Editing a nanobody against cyclic pyranopterin monophosphate synthase

The target was cyclic pyranopterin monophosphate synthase: MSKLSHYDDSGSPRMVDVTEKAPTRRTARAQAFVRIRPGILARLPENPKGDPLEVARLAGIMAAKKTAELIPLCHPLPLTHANVAVRVEDAGVRIETSVATTAPTGVEMEALTAASVAALTVYDMLKALDKSIEITGIRLLEKTGGKSGDWRRGGSPE

The starting nanobody, numbered sequentially along the chain, was: QVQLQESGGGSVQAGGSLTLSCAASGYTSSIVIMGWFRQAPGKENEGVAAILVKLGVTTYADSVKGRFTISRDNAKDTVYLRMNSLKPEDTAIYYCASLNQTGSGFYLRRYWGQGTQVTVSS

Backbone model:
């Protein structure tokens, strides 16, 4: 059983030392789901001067870049790609994020942070219509690269 | 790409009725929402009614609730706005709009029609 990476041998929190690790290609995908009643969904196009979901996409991209400022033990990473996709589904808005880097550590947290902040932005854009909108399903979908290899989520929870 | 074509505008007396049509053509399977907006002289564009095309759920602005009905013919990719009990304040250019998911669902695009004039005289 390997020890938890963010704790030293005495059990104190720590940032993992990656000084000696070579950079490799790393990717991650994550999602979030914003649960929205169909009547509220039908009102998405009410802003004729812009696409409010485009603000959410851009907010997610910005959040990926700022992850080390928000998540205390994450390394600052030089992202080479960040994409946030927003899709209208029957019961809400699905957000899928994809992040890539060449670095000694992975980008799972960057993908998750992007999904989270994009979801918060969708909520903010719609909260005047329905404060009961719910953000759910923030989860990693897959990651590639690194010593531990690739991982993909099995199954399809909401 | 999607093209939207409105028709059915015109002049009518207060209390009268009109039905607007919006025919969609092109890649219409990507449409997730269709709706109507209007712009009166000197006023901002406002949403009037919309329909979530898959589930058929509708929404209306408070100012038209009970008087206007949006419906859709999925076989013809056409949305209708039946406007009853028209008032002079309903005078506006009415625009059809759609919200579309393009590609593998990663991008949303909005399309607009050219508009059709509705004039309600007292």
């Amino acid at each position: 059983m390997s020890k938890l990476s963010h704790y030293d041998d005495s059990g104190s929190p720590r940032m993992v030392d990656v000084t000696e690790k070579a950079p490799t290609r790393r990717t991650a995908r994550a999602q979030a789901f914003v649960r929205i009643r169909p009547g509220i969904l039908a009102r998405l196009p009410e802003n004729p001067k812009g696409d409010p979901l485009e603000v959410a996409r851009l907010a997610g991209i910005m959040a990926a870049k700022k992850t080390a400022e928000l998540i205390p033990l994450c390394h600052p990473l030089p992202l080479t790609h960040a994409n946030v996709a927003v899709r209208v589904e029957d019961a809400g808005v699905r957000i899928e994020t994809s992040v890539a880097t060449t670095a000694p550590t992975g980008v799972e947290m960057e993908a998750l942070t992007a999904a989270s902040v994009a979801a918060l932005t969708v909520y903010d854009m719609l909260k005047a219509l329905d404060k009961s909108i719910e953000i759910t399903g923030i989860r990693l979908l897959e990651k590639t690269g690194g010593k531990s290899g690739d991982w993909r989520r099995g199954g399809s929870p909401e | 790409q999607v093209q939207l074509q409105e028709s059915g505008g015109g002049s009518v007396q207060a209390g009268g009725s009109l039905t607007l049509s919006c025919a969609a053509s092109g890649y219409t399977s990507s449409i997730v929402i269709m709706g109507w907006f209007r712009q009166a002289p000197g006023k901002e564009n406002e949403g009037v009614a919309a329909i979530l095309v898959k589930l058929g759920v509708t929404t209306y602005a408070d100012s038209v609730k009970g008087r206007f009905t949006i419906s859709r013919d999925n076989a013809k990719d056409t949305v209708y706005l039946r406007m009853n009990s028209l008032k002079p304040e309903d005078t506006a250019i009415y625009y059809c709009a759609s919200l579309n998911q393009t590609g593998s669902g990663f991008y949303l695009r909005r399309y607009w029609g050219q508009g059709t004039q509705v004039t309600v005289s007292s």

All structures and effects on binding here were computed from predictions of the interface, and none was measured.

The first design changed the nanobody's Ala50 to Val in CDR2 and Tyr107 to Trp in CDR3. It was predicted to perform worse than the starting sequence, which remained the reference. Ala50 had rested against the target's helical Ala42, while Tyr107 only grazed target Arg57. Both edits added bulk, but with no reliable pose for the variant, neither could be singled out.

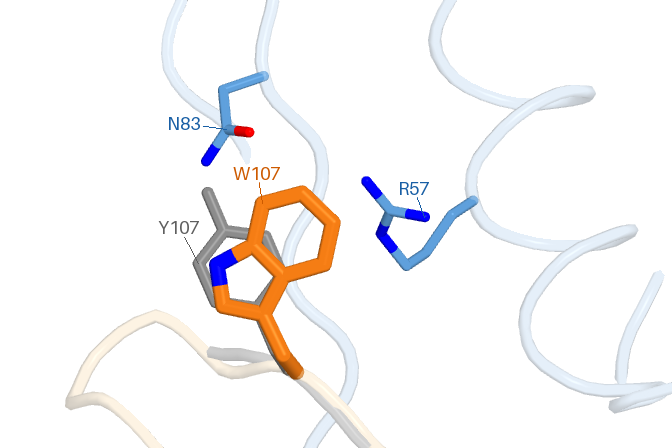
Tyr107 to Trp, overlaid on the earlier pose, with the old side chain gray, the new one orange, and target Arg57 and Asn83 blue. Only one of the repeated predictions is pictured each time, with dashes for its possible hydrogen bonds; a bond that most other predictions lack is treated as absent in the text.

According to the structural model, Val32 to Phe in CDR1 with Tyr107 to Glu decreased binding. Val32 had packed against Val88 on a target strand, and the variant could not be placed with confidence. A ring may have been too large there, although losing the tyrosine near target Arg57 could also have mattered.

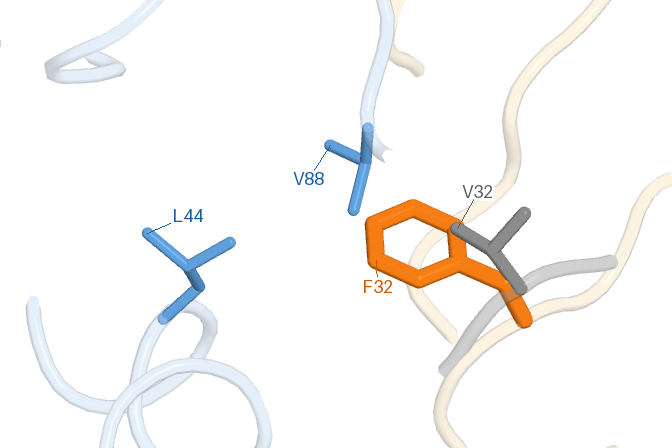
Val32 to Phe, with target Leu44 and Val88.

Val32 to Ile and Gln101 to Val, when placed in the reference, shifted predicted binding sharply for the worse. Gln101 in CDR3 had lain against target Arg87 and hydrogen-bonded to the backbone of Val88, the same target residue that Val32 touched. No dependable pose emerged. Valine's side chain cannot make that bond, a plausible cost alongside any crowding from the isoleucine.

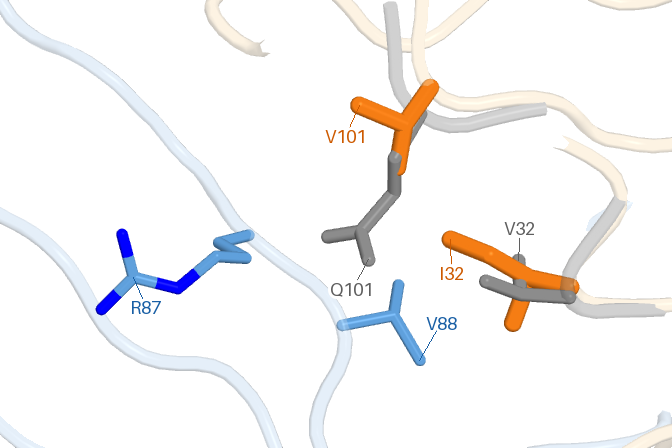
Gln101 to Val and Val32 to Ile, overlaid on the earlier pose, with target Arg87 and Val88.

Against the reference, a design with Ala50 to Tyr and Leu55 to Arg in CDR2 roughly tied on predicted affinity. The tyrosine kept target Ala42, reached Pro45 and Glu46, and hydrogen-bonded to that glutamate. The arginine kept leucine's contact with target Asp90 but lost Pro38. A gain may have offset a loss, and neither edit was retained.

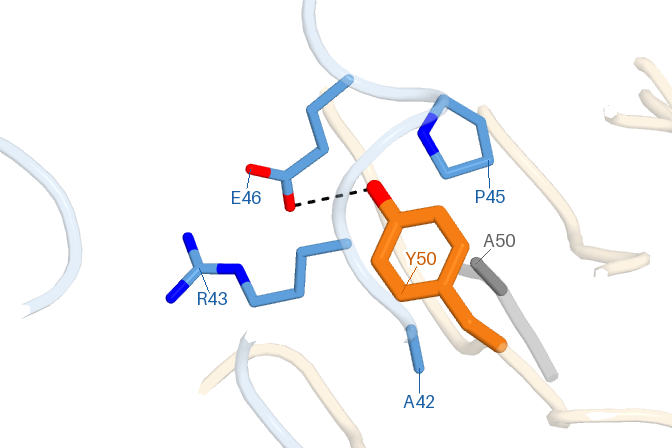
Ala50 to Tyr, with target Ala42, Arg43, Pro45 and Glu46.

Introduced into CDR3, Gly105 to Asp and Phe106 to Tyr produced essentially no net change in computed binding. Tyrosine sat on target Ala85 as phenylalanine had, so its hydroxyl seemed to add little. Gly105 had only brushed target Val86 and Arg87, and the aspartate found no lasting partner. The reference stayed as it was.

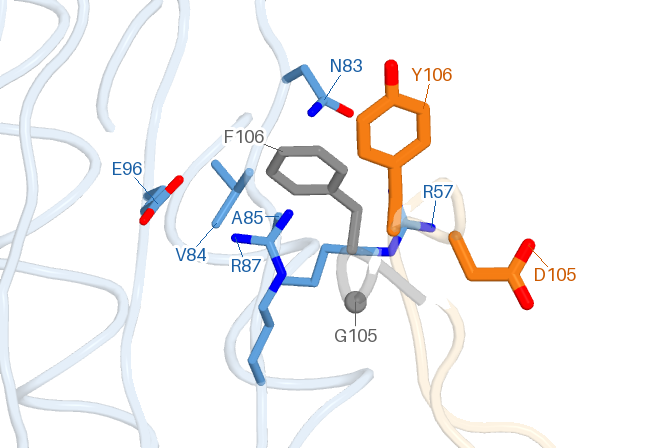
Phe106 to Tyr and Gly105 to Asp, with target residues including Arg57, Asn83, Ala85 and Arg87.

The design carrying Gly105 to Gln and Arg110 to Ser was predicted to perform far worse than the reference. Arg110 in CDR3 had leaned on target Pro45 and hydrogen-bonded to the backbone of Asn47 in a target loop. The new contacts were uncertain, but serine was probably too short to do both jobs.

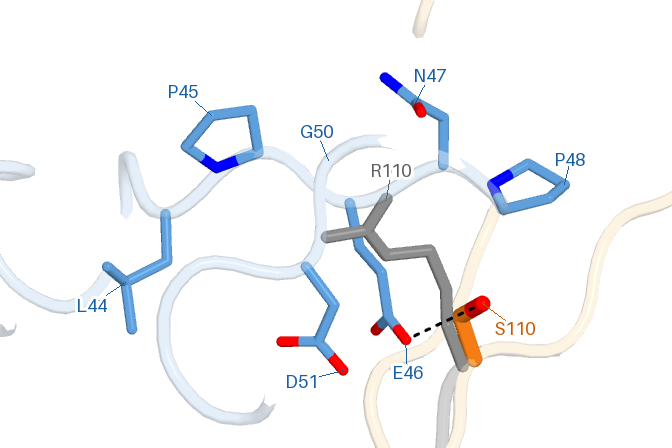
Arg110 to Ser, with target residues including Pro45, Glu46 and Asn47.

In the model, Lys54 to Arg in CDR2 with Gln101 to Arg decreased binding. Lys54 had formed a salt bridge with target Asp90, and Gln101 had bonded to the backbone of target Val88. The variant had no trustworthy pose. Position 54 kept its charge, so the new positive charge beside target Arg87 was a reasonable suspect, though it was not tested alone.

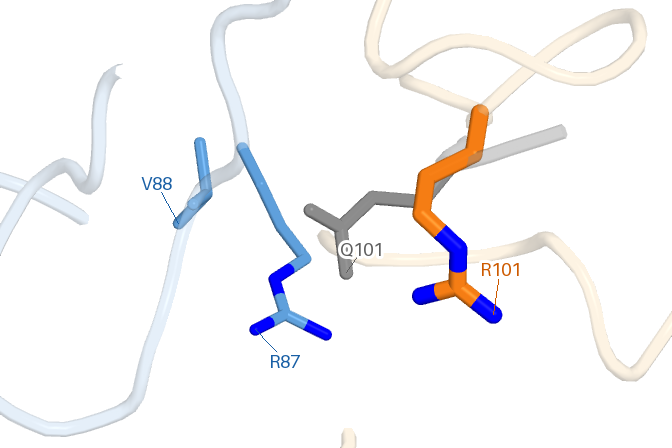
Gln101 to Arg, with target Arg87 and Val88.

Placing Thr59 to Val and Leu99 to Lys in the reference caused a large unfavorable shift in predicted binding. Both positions had faced helical target residues, with Thr59 in CDR2 on Ala42 and Arg43, and Leu99 in CDR3 on Leu44. Burying a lysine against a leucine would be costly, and valine lacks threonine's hydroxyl, but the modelled complex was too uncertain to confirm either explanation.

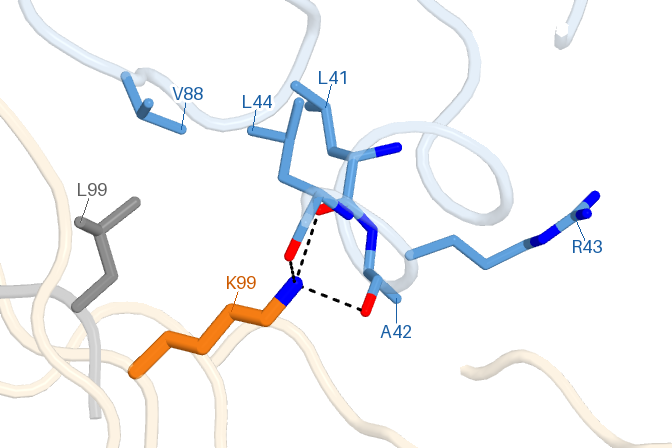
Leu99 to Lys, with target residues including Leu41, Leu44 and Val88.

Against the reference, Gly105 to Ile with Arg110 to Gln lost heavily on predicted affinity. Again no convincing pose remained once the arginine that had engaged target Pro45 and Asn47 was gone. Both designs lacking Arg110 also replaced Gly105, but the earlier tolerance of aspartate at 105 pointed tentatively to the arginine as the greater loss.

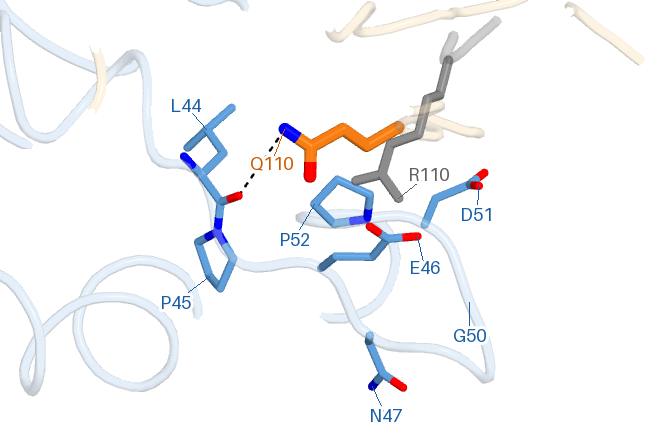
Arg110 to Gln, with target residues including Pro45, Asn47 and Asp51.

Introduced together, Lys54 to Ser and Leu108 to Val produced a gain in predicted binding, and this design became the reference. Serine replaced the salt bridge to target Asp90 with a hydrogen bond. In CDR3, valine kept leucine's contact with target Leu53 but gave up Val88. The contacts alone did not explain the gain, though shorter side chains may have let the loops settle more easily.

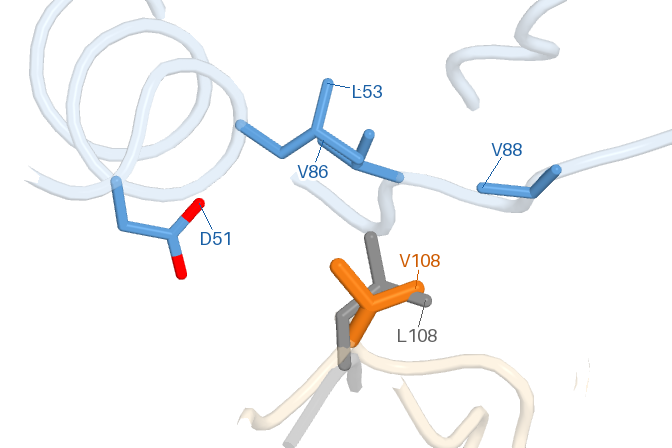
Leu108 to Val, with target Asp51, Leu53, Val86 and Val88.

With Ile33 to Met and Leu55 to Ala, the nanobody was predicted to perform far worse than the new reference. Ile33 in CDR1 had nestled against target Ala42, Leu44 and Pro45, while Leu55 spanned target Pro38 and Asp90. The variant's placement was unresolved. Methionine is longer and more flexible than isoleucine, and alanine much smaller than leucine, so packing could have suffered at either site.

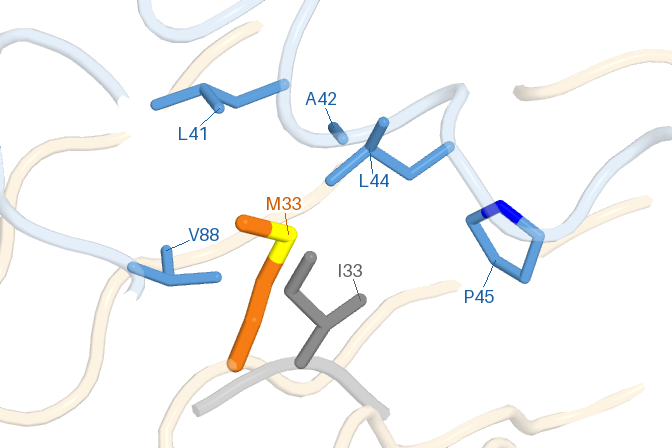
Ile33 to Met, with target residues including Ala42, Leu44 and Pro45.

According to the model, Leu52 to Ile with Leu55 to Val decreased binding. Both CDR2 leucines had covered target Pro38, with Leu52 also touching target Leu41. The replacements stayed hydrophobic but branched closer to the backbone, which may have suited this helical surface less well. There was no firm pose to check that against.

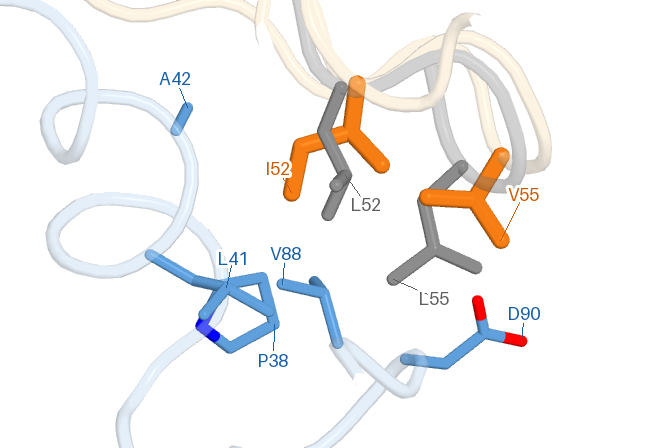
Leu52 to Ile and Leu55 to Val, with target residues including Pro38, Leu41 and Asp90.

Leu52 to Ile and Gln101 to Arg, when placed in the reference, shifted computed binding strongly downward. The original residues had supplied packing on target Pro38 and Leu41 and the hydrogen bond to target Val88, and the new contacts could not be assigned. Each edit had now appeared in two losing pairs, which cast suspicion on both without isolating either.

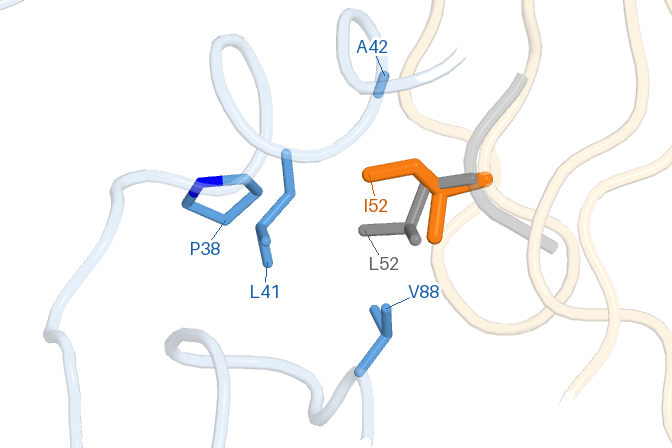
Leu52 to Ile, overlaid on the earlier pose, with target Pro38, Leu41, Ala42 and Val88.

Against the reference, Thr59 to Met with Phe106 to His lost by a wide margin on predicted affinity. Thr59 had sat against target Ala42 and Arg43, and in this reference Phe106 touched target Asn83. The model settled on no clear arrangement. This second large loss involving Thr59 suggested that a small polar residue suited that spot, although the histidine may have contributed.

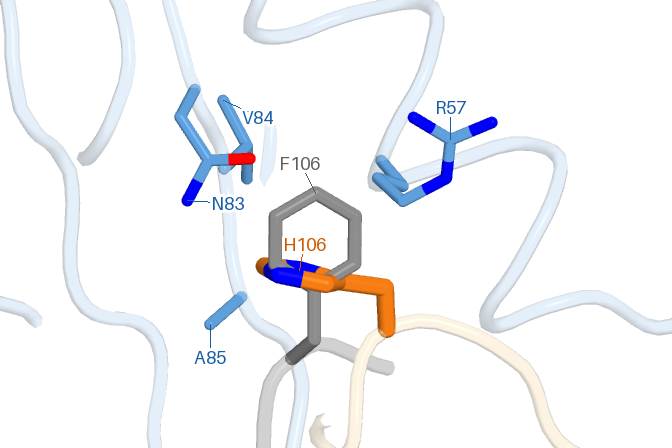
Phe106 to His, with target Arg57, Asn83, Val84 and Ala85.

Introduced into the reference, Ser30 to Gly and Phe106 to Asp produced a gain in modelled binding, and both were carried forward. Position 30 in CDR1 had no persistent contact before or after. Position 106 moved from target Asn83 to Ala85 and formed a backbone-to-backbone hydrogen bond with target Val86, whose backbone also gained a bond to the nanobody's Gln101. The pair apparently let CDR3 lie better along the target strand, with no salt bridge from the aspartate.

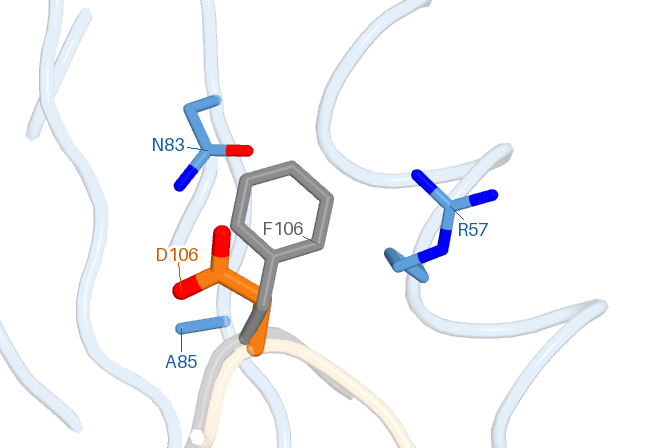
Phe106 to Asp, with target Arg57, Asn83 and Ala85.

The design with Thr102 to Ser and Gly103 to Pro was predicted to perform better than that reference and replaced it. Neither CDR3 position held a steady contact with the target in either design, so contacts offered no explanation. Proline restricts the backbone far more than glycine and may have helped hold the loop in its binding shape.

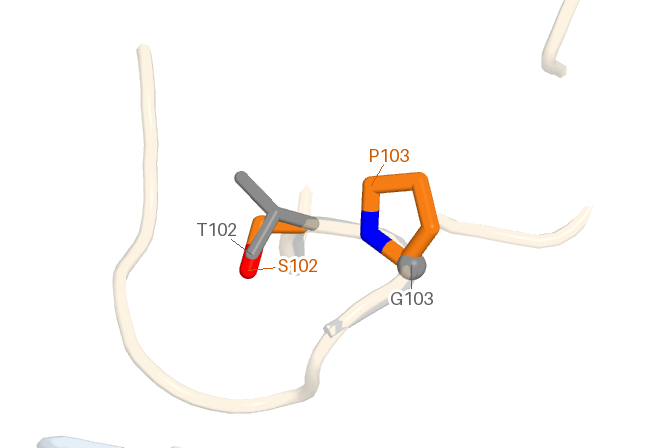
Thr102 to Ser and Gly103 to Pro, with no target residue near enough to draw.

According to the structural model, Ile33 to Val with Gln101 to Asn increased binding, and both edits joined the reference. Valine kept target Ala42 and Pro45 but released Leu44. Asparagine still lay against target Arg87 and bonded to the Val88 backbone, while losing the bond to Val86. Elsewhere, Leu99 reached target Pro45, Val108 reached target Arg87, and the backbone of Asp106 hydrogen-bonded to target Arg57. Trimming a carbon from each side chain may have allowed the neighbors to draw closer.

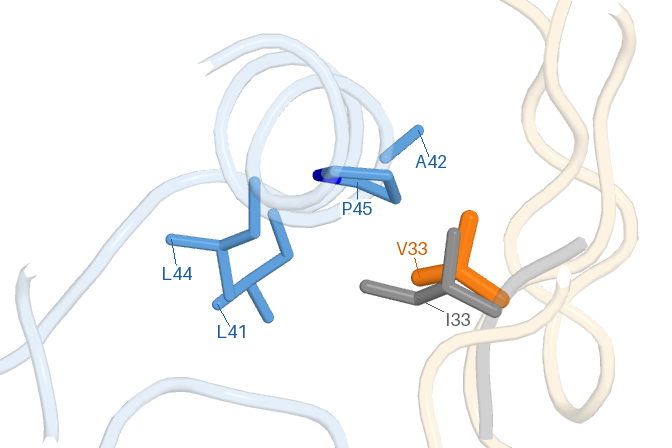
Ile33 to Val, with target Leu41, Ala42, Leu44 and Pro45.

Gly105 to Ala and Tyr107 to Ala, when placed in the reference, shifted predicted binding unfavorably and were not kept. Position 105 only skimmed the target strand either way. Tyr107 had by now come to rest on target Arg57, and alanine exchanged that contact for a backbone-to-backbone hydrogen bond with target Val86. The ring's packing was perhaps worth more than the new bond.

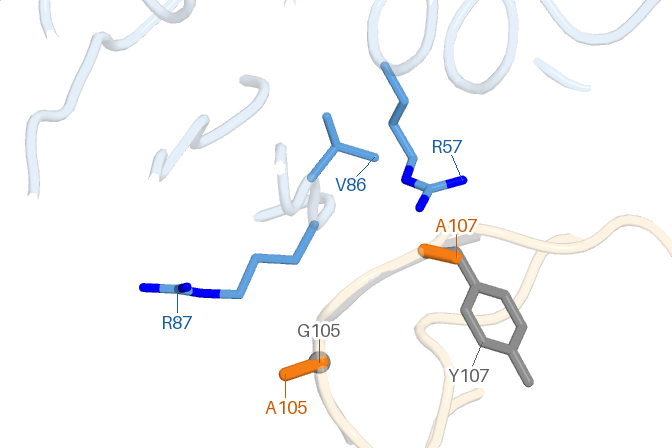
Tyr107 to Ala and Gly105 to Ala, with target Arg57, Val86 and Arg87.

The best design overall carried Ser30 to Gly, Ile33 to Val, Lys54 to Ser, Gln101 to Asn, Thr102 to Ser, Gly103 to Pro, Phe106 to Asp and Leu108 to Val. It was predicted to bind far better than the start, with a confidently modelled interface.

Its sequence was: QVQLQESGGGSVQAGGSLTLSCAASGYTSGIVVMGWFRQAPGKENEGVAAILVSLGVTTYADSVKGRFTISRDNAKDTVYLRMNSLKPEDTAIYYCASLNNSPSGDYVRRYWGQGTQVTVSS

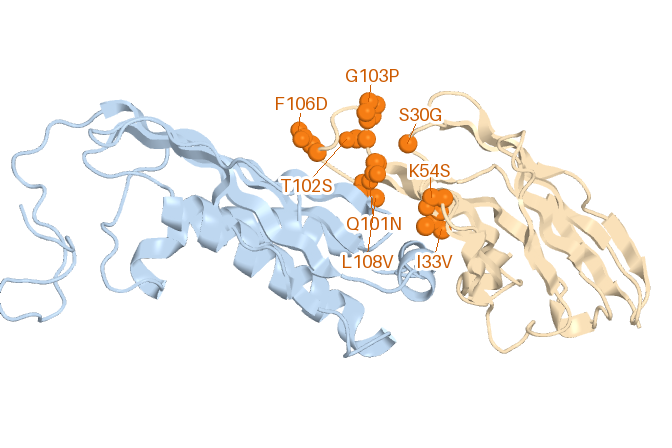
The whole final complex, with the target pale blue, the nanobody pale orange, and side chains that differ from the start as orange spheres.

On the target's helical surface from Pro38 to Pro45, the predictions favored mostly hydrophobic packing, supplied by the nanobody's Val33, Phe37, Ala50, Leu52, Leu55, Val57, Thr59 and Leu99. At the edges, they favored a long Arg110 reaching the backbone of target Pro45 and Asn47, and a small hydrogen-bonding Ser54 at target Asp90.

Along the target strand from Ala85 to Val88, they favored hydrogen bonds to the backbone, made by an amide side chain at nanobody position 101 and the main chain of Asp106. Compact valines at 32 and 108 covered target Val88, Tyr107 covered target Arg57, and Ser102 and Pro103 possibly shaped the loop.

Because edits always came in pairs, the warnings were tentative. The predictions went against designs that shortened Arg110, replaced Thr59 or Tyr107, enlarged Val32, put a positive charge at 99 or 101, or swapped the CDR2 leucines for smaller or beta-branched residues. Overall they favored trimmed side chains and a CDR3 lying close along the target strand over added bulk.